Antibody Fv variants against a Streptomyces PucR family transcriptional regulator

Target sequence: MSPIVPSLPPHLVQLGFDYVLAVEAGDDATVARLAPEVEQLPGLLPGIAELIVFPVTALSDDTDPCADSFVLDEVGVIYLMAIREWATHAPAAAAPGIARTVAHFVGQVLADAPTDVVRALQALRDERVARARSVVENVVALHR

Starting Fv: VH: QVQLQESGPGLVKPSETLSLTCTVSGFSISSIELHWVRQAPGKGLEWLGVISHNGKTNYNTPFTSRLTISVDTSKNQFSLKLSSVTAADTAVYYCARDRALAFDHWGQGTLVTVSS VL: EIVLTQSPDFQSVTPKEKVTITCRASQSVQILLHWYQQKPDQSPKLLIKHYYRLQSGIPSRFSGSGSGTDFTLTINSLEAEDAATYYCQQGYDNPVTFGQGTKLEIK

Predicted starting complex, target first:
């Protein structure tokens, strides 16, 4: 799997995943605490969705892709376009619904059981935050 | 080893039909869309059209009356025919694979010169 | 038809400098904006798809950003091998269109 370079800085990757996790876990206090910052950033939850979906659907190393692989790539792009359109044009209060839809993708596509969704999101958050930090460190090194 | 290779005559006379073949290997053509793109010498890239695995096509508007794109699945080949050519059709012609709406592989290109 | 306008058309650049190329779409192309590199006598090579996703084998000094109508390709520390023409391309709506190109040369 080719590395996916996040469009978001590390602290926003953390924020977006923490919000999705709180929504999925039913942690209303954390949702309320994070909501003001999340709601000011309509690109945040679409960006988190990209970090989840693109690695699953876009297999750039696939040398003999089947028809299902191409269809999955197309559906993934359409899903991400829909999420971004929703986040851009809906009221800020739509953020929990968008987050739940992102978590639902994890549950239906990545997790083997419903109780694994929170664990899967935590693992994704940690990996994607680490990857985002690595990108920042590499850019600083290139400018030396 | 994904490969796309354009082939066909490098010289075509005005008013005749330009005919090119794109031979593909290293992947199945039954599930992909293939595009034709050209580039006049010293100029930018111009999209000509697309064909899907089921033979459905979409052509760029200036070419709708002159362009035919087809597929032969038994030979792993896509074809382009451009009729009634003029010097303005002199270009390098590329075939390119569409994956998730980006062109992830391109052929090497073939120069076609329209000259009397 | 969606028009893509790149800036600049041409730039002469000193090695190690940061280079920024912009692409402006006449209407939203969502995430379907891609960047290609073309060296003389070569076919285009996909650098970045879906506005920011770096292709396998492309150096990390390349990055993409943007949204909707305004997109940027960045080369954070230019190398001599990066001298080429760069094109943006939208896959959102037919006809597929390309920017007019940005030629980078080494000073």
């Amino acid at each position: 799997m080719s590395p996916i370079v996040p469009s978001l800085p590390p602290h926003l990757v953390q924020l977006g995943f923490d919000y999705v996790l709180a929504v999925e876990a039913g942690d209303d206090a954390t949702v309320a605490r994070l909501a003001p910052e999340v709601e000011q950033l309509p690109g945040l939850l679409p960006g988190i969705a990209e970090l989840i979906v693109f690695p699953v659907t876009a297999l750039s190393d696939d040398t003999d892709p089947c028809a299902d692989s191409f269809v999955l790539d197309e559906v993934g792009v359409i899903y991400l376009m829909a999420i971004r359109e929703w986040a851009t044009h809906a009221p800020a209060a739509a953020a929990p619904g968008i987050a739940r839809t992102v978590a639902h993708f994890v549950g239906q596509v990545l997790a083997d059981a419903p109780t694994d969704v929170v664990r899967a999101l935590q693992a994704l958050r940690d990996e994607r935050v680490a990857r985002a930090r690595s990108v920042v460190e590499n850019v600083v090194a290139l400018h030396r | 080893q994904v490969q796309l290779q354009e082939s066909g005559p490098g010289l075509v006379k005005p008013s005749e039909t330009l005919s090119l073949t794109c031979t593909v290997s290293g992947f199945s053509i039954s599930s992909i869309e293939l595009h034709w793109v050209r580039q006049a010498p010293g100029k930018g890239l111009e999209w000509l059209g697309v064909i899907s695995h089921n033979g459905k096509t979409n052509y760029n508007t200036p070419f709708t009356s002159r362009l035919t794109i087809s597929v032969d699945t038994s030979k792993n080949q896509f074809s382009l025919k451009l009729s009634s050519v003029t010097a303005a059709d002199t270009a390098v012609y590329y075939c390119a694979r569409d994956r998730a709406l980006a062109f992830d592989h391109w052929g090497q290109g073939t120069l076609v010169t329209v000259s009397s | 038809e969606i028009v893509l306008t790149q800036s600049p058309d041409f730039q002469s650049v000193t090695p190690k400098e940061k280079v920024t190329i912009t692409c402006r779409a006449s209407q939203s192309v969502q995430i379907l904006l891609h960047w290609y590199q073309q060296k003389p006598d070569q076919s285009p090579k996909l650098l970045i798809k879906h506005y920011y996703r770096l292709q396998s084998g492309i150096p990390s000094r390349f990055s993409g950003s943007g949204s909707g109508t305004d997109f940027t390709l960045t080369i954070n520390s230019l190398e001599a091998e990066d001298a080429a023409t760069y094109y943006c391309q939208q896959g959102y709506d037919n006809p597929v269109t390309f920017g007019q190109g940005t030629k980078l040369e080494i000073k």

The site is mostly helical. The heavy chain faces target F70 and the acidic D73 and E74, while the light chain covers target F54, V77 and M81, a hydrophobic patch bordered by E50, R84 and E85. Numbering runs sequentially along each chain, without an antibody scheme. All structures and effects on binding come from a predictive model's assessment of the interface, not from measurement. The starting Fv is the first lead.

Variant 1 changes R to F at heavy-chain position 99. The arginine lies against target F70, forms a salt bridge with D73, and hydrogen bonds to S69 and the L59 backbone. Predicted affinity falls sharply, and the Fv cannot be placed reliably. A phenyl ring offers neither charge nor hydrogen bond donors, which probably explains the loss.

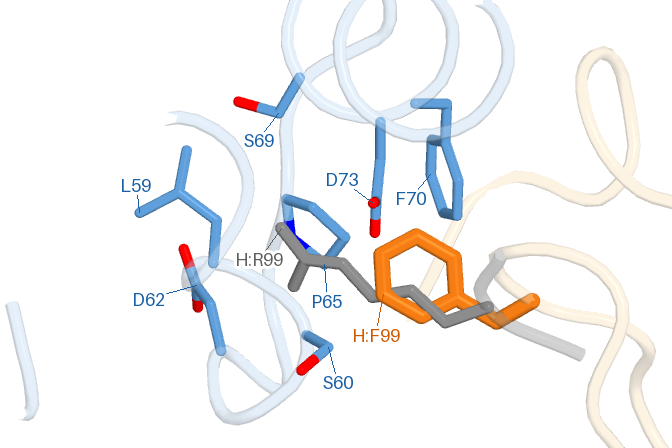
R to F at heavy-chain 99, old side chain gray and new orange, with target residues including S69, F70 and D73 in blue. Each close-up shows one of several predicted models, with close polar atoms joined by dashes; the text goes by what most predictions agree on, which may be fewer bonds.

Variant 2 combines F to I at heavy-chain position 27, S to K at heavy-chain 28 and Y to W at light-chain 52. The phenylalanine grazes target P65, the serine has no lasting contact, and the tyrosine rests on target V5 and F54. The predicted effect is strongly negative, with no dependable placement. Tryptophan may be too bulky here, but its effect is not isolated.

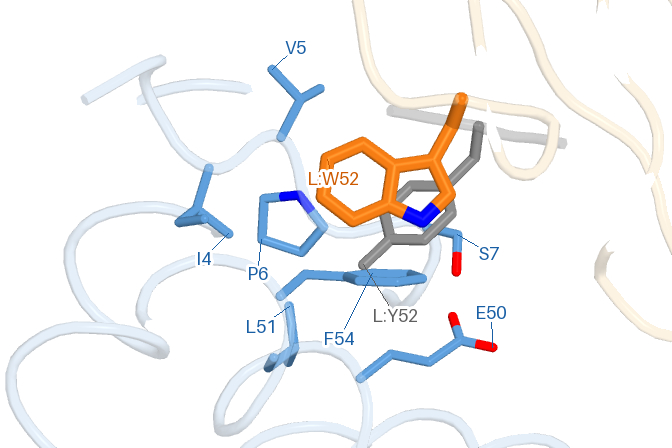
Y to W at light-chain 52, near target V5, L51 and F54.

Variant 3 has three heavy-chain mutations: S to E at position 31, I to A at 32 and R to F at 99. The serine brushes target A67 and F70, the isoleucine leans on F70, and the arginine contacts L59, S69, F70 and D73. It is far inferior by the score, and its geometry is uncertain. Since heavy-chain F99 alone gives a large loss, the other mutations cannot be judged.

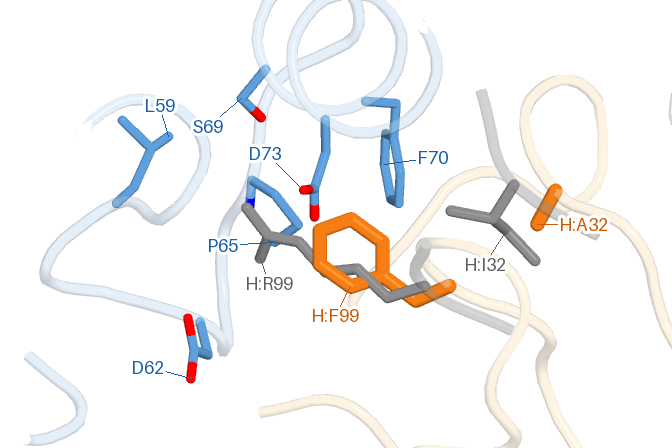
R to F at heavy-chain 99 and I to A at 32, with target F70 and D73.

Variant 4 changes A to N at heavy-chain position 100, where alanine sits against target D73 and hydrogen bonds to E74 through its own backbone. The modelled interaction gets weaker. No reliable complex emerges, though a larger polar side chain may be hard to accommodate here.

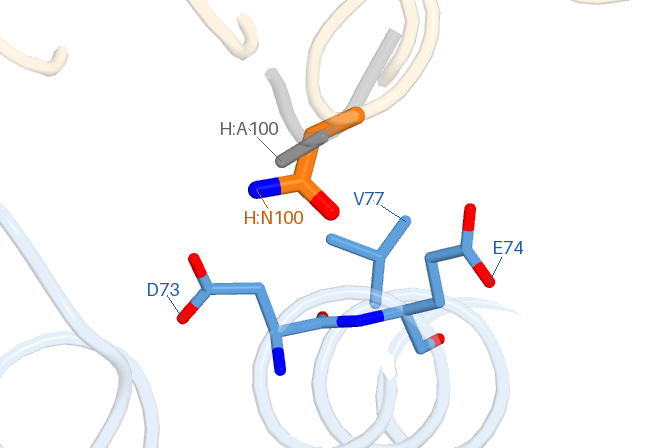
A to N at heavy-chain 100, beside target D73, E74 and V77.

Variant 5 changes L to K at heavy-chain position 101, which only skims target E74. Predicted affinity rises, making this the current lead. The lysine's contact with E74 is still marginal, while light-chain Y52 gains contact with target E50. A positive charge probably suits this acidic surface even without a salt bridge.

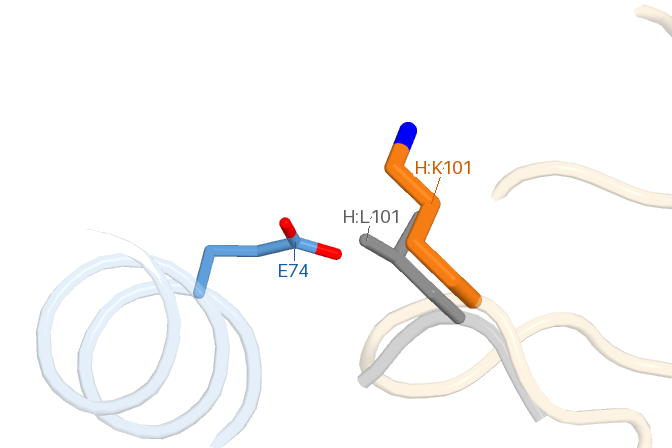
L to K at heavy-chain 101, beside target E74.

Variant 6 changes S to G at heavy-chain position 31, R to K at 99 and K to R at 101. In the current lead, the serine rests on target A67 and F70, and the lysine grazes E74. The arginine contacts target F70, pairs with D73 and hydrogen bonds to the S60 backbone. The combination is computed to be favorable, and all three mutations carry forward. Heavy-chain K99 bridges to both target D61 and D73, hydrogen bonds to S60 and stays against F70, while heavy-chain G31 and R101 make only faint contact. The added salt bridge may help, but no mutation can be credited alone.

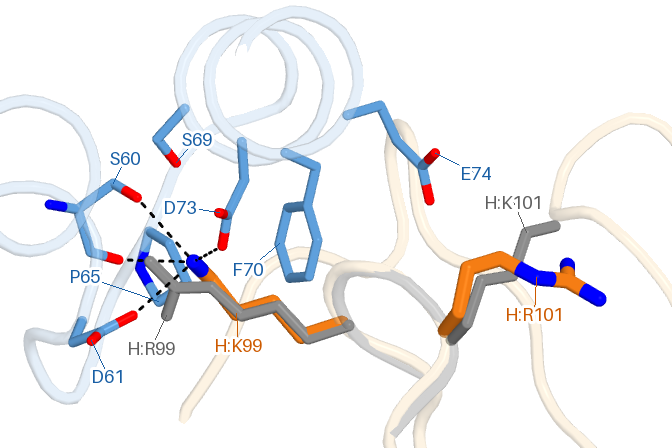
R to K at heavy-chain 99 and K to R at 101, with target D61, D73 and E74.

Variant 7 combines G to S at heavy-chain position 31, I to F at light-chain 31 and R to V at light-chain 53. The glycine skims target A67 and F70, the isoleucine meets M81 and R84, and the arginine lies on F54. Predicted affinity is about unchanged, so the current lead stays. The serine contacts target A67, the phenylalanine spans F54, V77, L80 and M81, and the valine keeps F54. Losses elsewhere, including the salt bridge to target D61 and a hydrogen bond to R84, may offset the broader packing.

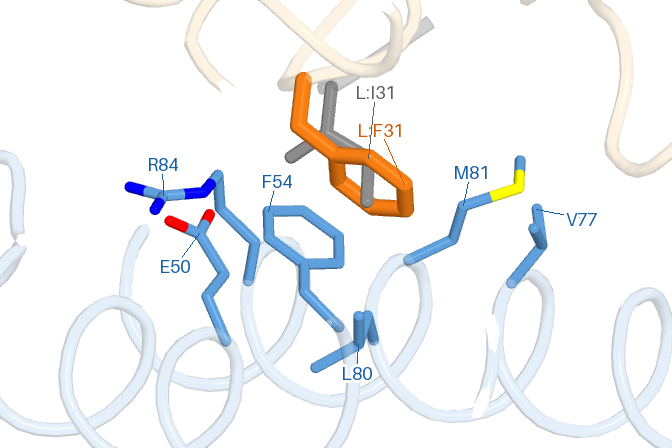
I to F at light-chain 31, among target F54, V77, L80 and M81.

Variant 8 carries S to R at heavy-chain position 30, Q to P at light-chain 30 and Q to A at light-chain 55. The serine brushes target A67 and F70. Light-chain Q30 lies against target M81 and hydrogen bonds to its backbone and to E85, while light-chain Q55 grazes target S2. The modelled interaction gets much weaker. The arginine meets target A67, the proline rests on E85, and the alanine has no stable partner. Proline cannot donate hydrogen bonds and constrains the loop, making it a plausible but unproven cause.

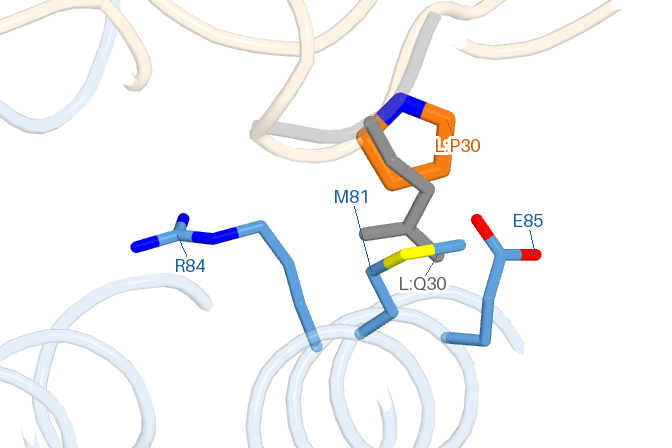
Q to P at light-chain 30, with target M81, R84 and E85.

Variant 9 changes G to V at heavy-chain position 31, which hardly reaches target A67 and F70. The predicted effect is neutral, and glycine is kept. Valine makes fuller contact with both residues, suggesting that extra packing here is worth little.

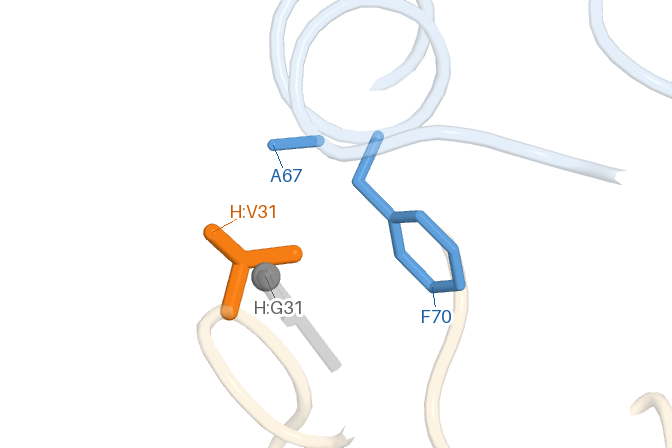
G to V at heavy-chain 31, beside target A67 and F70.

Variant 10 has three light-chain mutations: L to K at position 32, Y to F at 51 and R to Y at 53. The leucine covers target V77 and M81, the tyrosine hydrogen bonds to E50 and R84, and the arginine contacts F54. Predicted affinity falls steeply, leaving no trustworthy arrangement. Both a charge on the hydrophobic patch and the missing hydroxyl at position 51 could contribute.

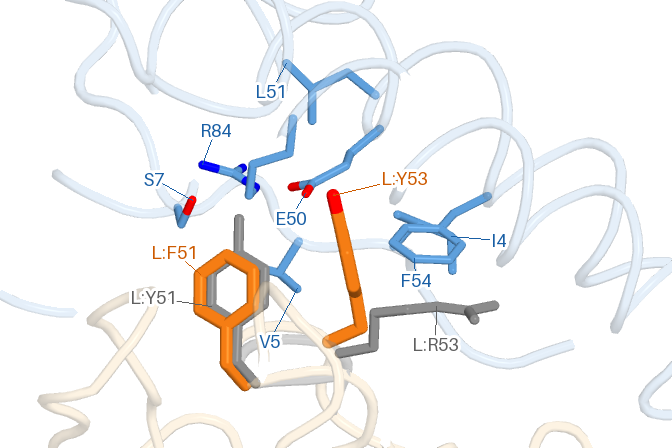
R to Y at light-chain 53 and Y to F at 51, overlaid on the current lead's pose near target E50, F54 and R84.

Variant 11 changes I to S at light-chain position 31, K to H at 49 and Y to W at 51. The isoleucine meets target M81 and R84, the framework lysine pairs with D61, and the tyrosine bonds to E50 and R84. The set is computed to be highly unfavorable. The Fv shifts, with the serine against target F54, the histidine grazing A58, and the tryptophan skimming P6, S7, E50 and F54. Heavy-chain K99 also loses its bonds to target S60 and D61, so the cost probably involves polar contacts on both chains.

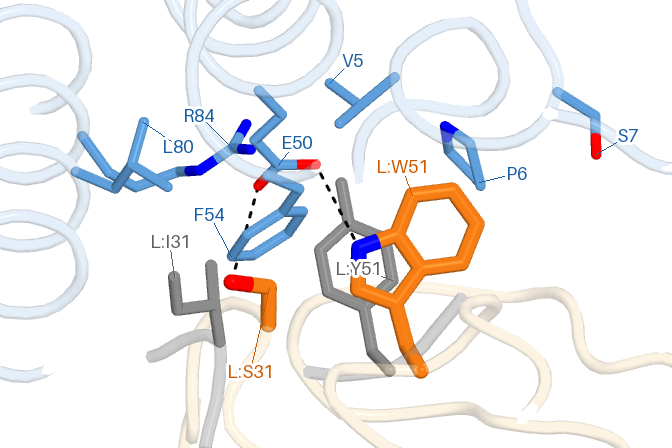
Y to W at light-chain 51 and I to S at 31, with target E50, F54 and R84.

Variant 12 changes only Y to F at light-chain position 51. The tyrosine lies against target E50 and hydrogen bonds to it and to R84. The result is far inferior by the score, with no convincing placement. Only the hydroxyl is removed, so its hydrogen bonding appears important.

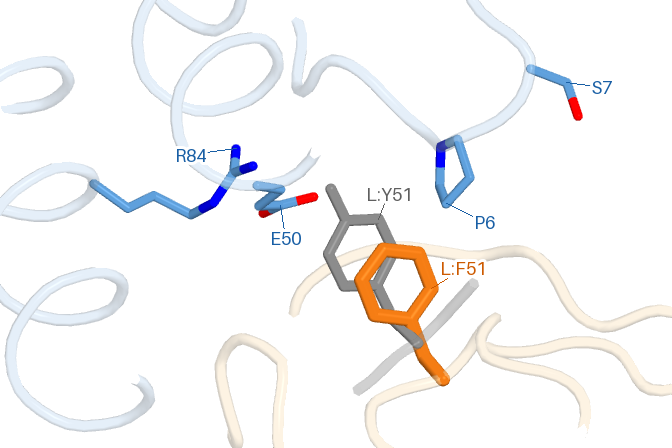
Y to F at light-chain 51, near target E50 and R84.

Variant 13 combines F to L at heavy-chain position 27, I to Y at light-chain 31 and R to F at light-chain 53. The phenylalanine brushes target D64, the isoleucine contacts M81 and R84, and the arginine rests on F54. The predicted effect is strongly negative. The structure is too uncertain for contacts to explain why.

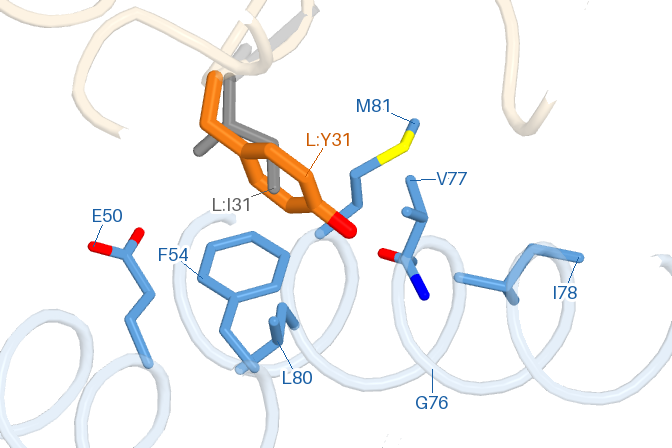
I to Y at light-chain 31, overlaid on the current lead's pose near target F54, V77, L80 and M81.

Variant 14 carries S to M at heavy-chain position 30, K to M at heavy-chain 99 and Q to E at light-chain 55. The serine skims target A67 and F70, the lysine engages S60, D61, F70 and D73, and the glutamine grazes S2. Predicted affinity falls. Heavy-chain M99 lies against target L59 and F70 without salt bridges, while the other new residues make little or no contact. The lost charge is the likeliest cause, though it is not isolated.

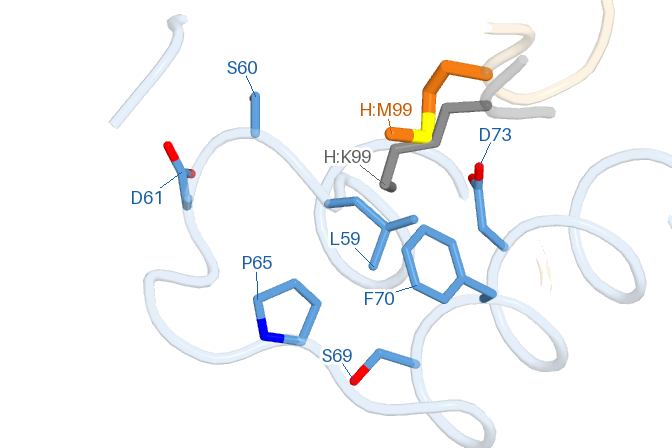
K to M at heavy-chain 99, with target L59, D61, F70 and D73.

Variant 15 changes K to L at heavy-chain position 99, where lysine bonds to target S60, D61 and D73 and leans on F70. The modelled interaction gets far weaker. Leucine contacts target L59 and F70, but the polar bonds disappear, as do contacts elsewhere, including that of light-chain L32 with target V77. Hydrophobic packing apparently cannot replace a positive charge here.

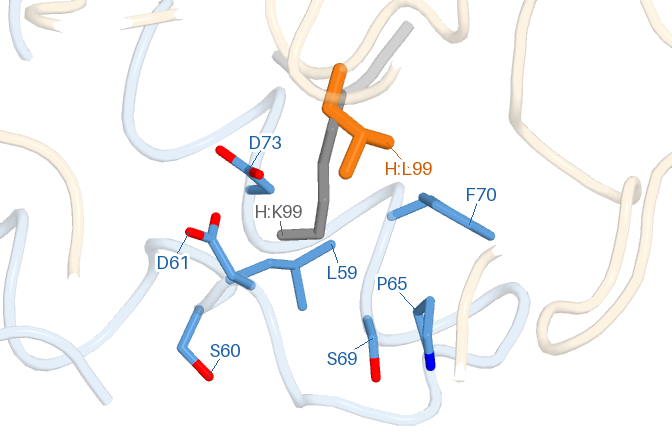
K to L at heavy-chain 99, with target L59, D61, F70 and D73.

Variant 16 combines K to R at heavy-chain position 99, I to F at light-chain 31 and R to V at light-chain 53. The lysine engages target S60, D61, F70 and D73, the isoleucine meets M81 and R84, and the old arginine lies on F54. This variant is superior by the score and becomes the current lead. Heavy-chain R99 bridges to target D62 and D73 and keeps F70. The phenylalanine spans target F54, V77, L80 and M81, and the valine reaches I4, F54, A58 and L59. Light-chain Y51 loses its bond to target R84 but keeps E50. Broader hydrophobic coverage probably helps, yet the same light-chain pair appears in the neutral variant 7, so any benefit seems to depend on heavy-chain positions 31 or 99.

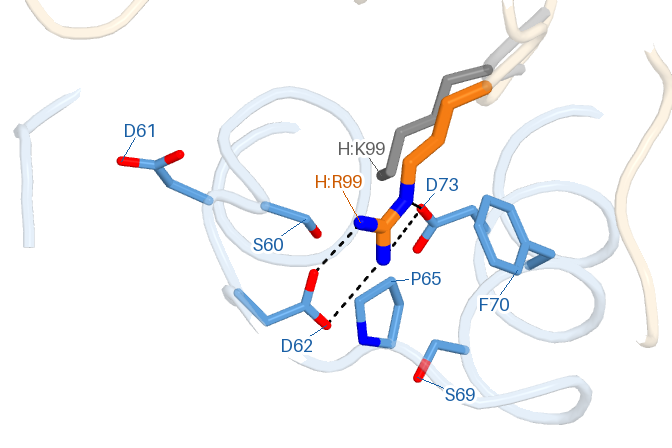
K to R at heavy-chain 99, with target D61, D62, F70 and D73.

Variant 17 changes R to G at heavy-chain position 97, K to P at light-chain 49 and Y to K at light-chain 52. The arginine rests on target F70, the lysine on A58, and the tyrosine on I4 through S7, L51 and F54. Predicted affinity falls sharply. The Fv shifts, leaving the glycine without a partner and the proline against target L59. The new lysine pairs with target E50 and keeps F54 but leaves the N-terminal loop. That salt bridge seemingly cannot repay the combined loss of packing.

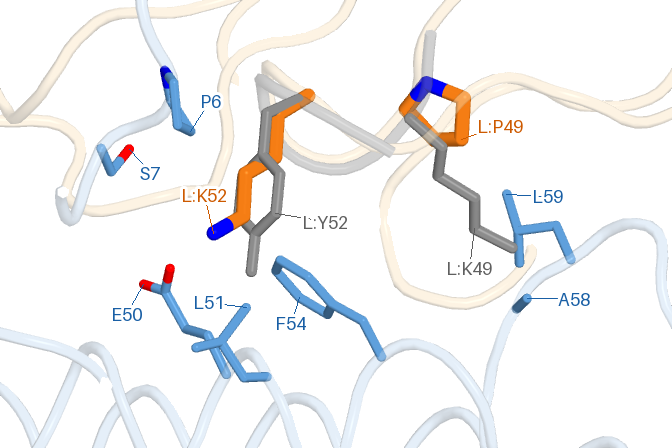
Y to K at light-chain 52 and K to P at 49, with target E50, F54 and L59.

The best design overall is variant 16: VH: QVQLQESGPGLVKPSETLSLTCTVSGFSISGIELHWVRQAPGKGLEWLGVISHNGKTNYNTPFTSRLTISVDTSKNQFSLKLSSVTAADTAVYYCARDRARAFDHWGQGTLVTVSS VL: EIVLTQSPDFQSVTPKEKVTITCRASQSVQFLLHWYQQKPDQSPKLLIKHYYVLQSGIPSRFSGSGSGTDFTLTINSLEAEDAATYYCQQGYDNPVTFGQGTKLEIK

It is far superior to the start by the score, with moderate confidence in the predicted interface. It carries S to G at heavy-chain 31, L to R at heavy-chain 101, I to F at light-chain 31 and R to V at light-chain 53. Heavy-chain 99 is back to its starting arginine.

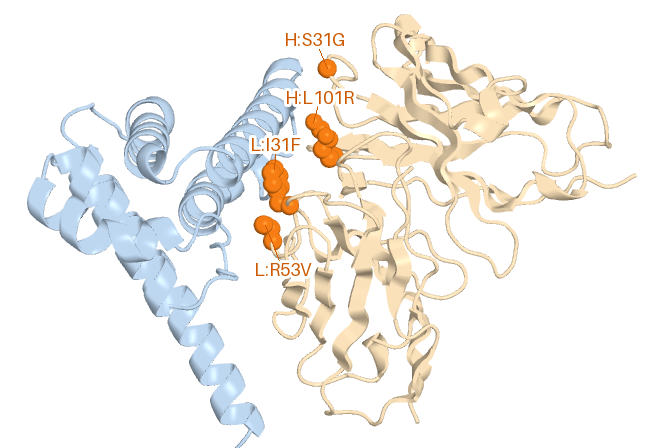
The whole final complex, target pale blue and Fv pale orange, with side chains that differ from the start as orange spheres.

The predictions favor positive charge where the heavy chain meets the target's acidic residues. Heavy-chain 99 calls for arginine or lysine, which can lie on target F70 while pairing with D73. Heavy-chain 101 also favors a basic residue, and its final arginine pairs with target E74 and contacts V77. Between them, alanine is preferred to asparagine, whereas heavy-chain 31 accepts glycine or valine.

On the light chain, the predictions favor hydrophobic cover for target F54, V77 and M81 and the N-terminal loop. Light-chain F31, L32, Y52 and V53 supply it, though these are only varied in combinations. At the polar border, light-chain Y51 needs its hydroxyl toward target E50, and light-chain Q30 is best left able to bond to target E85. The clearest things to avoid are a nonpolar side chain at heavy-chain 99 and loss of that hydroxyl. More tentatively, the predictions disfavor lysine at light-chain 32 or 52 and proline at light-chain 30 or 49.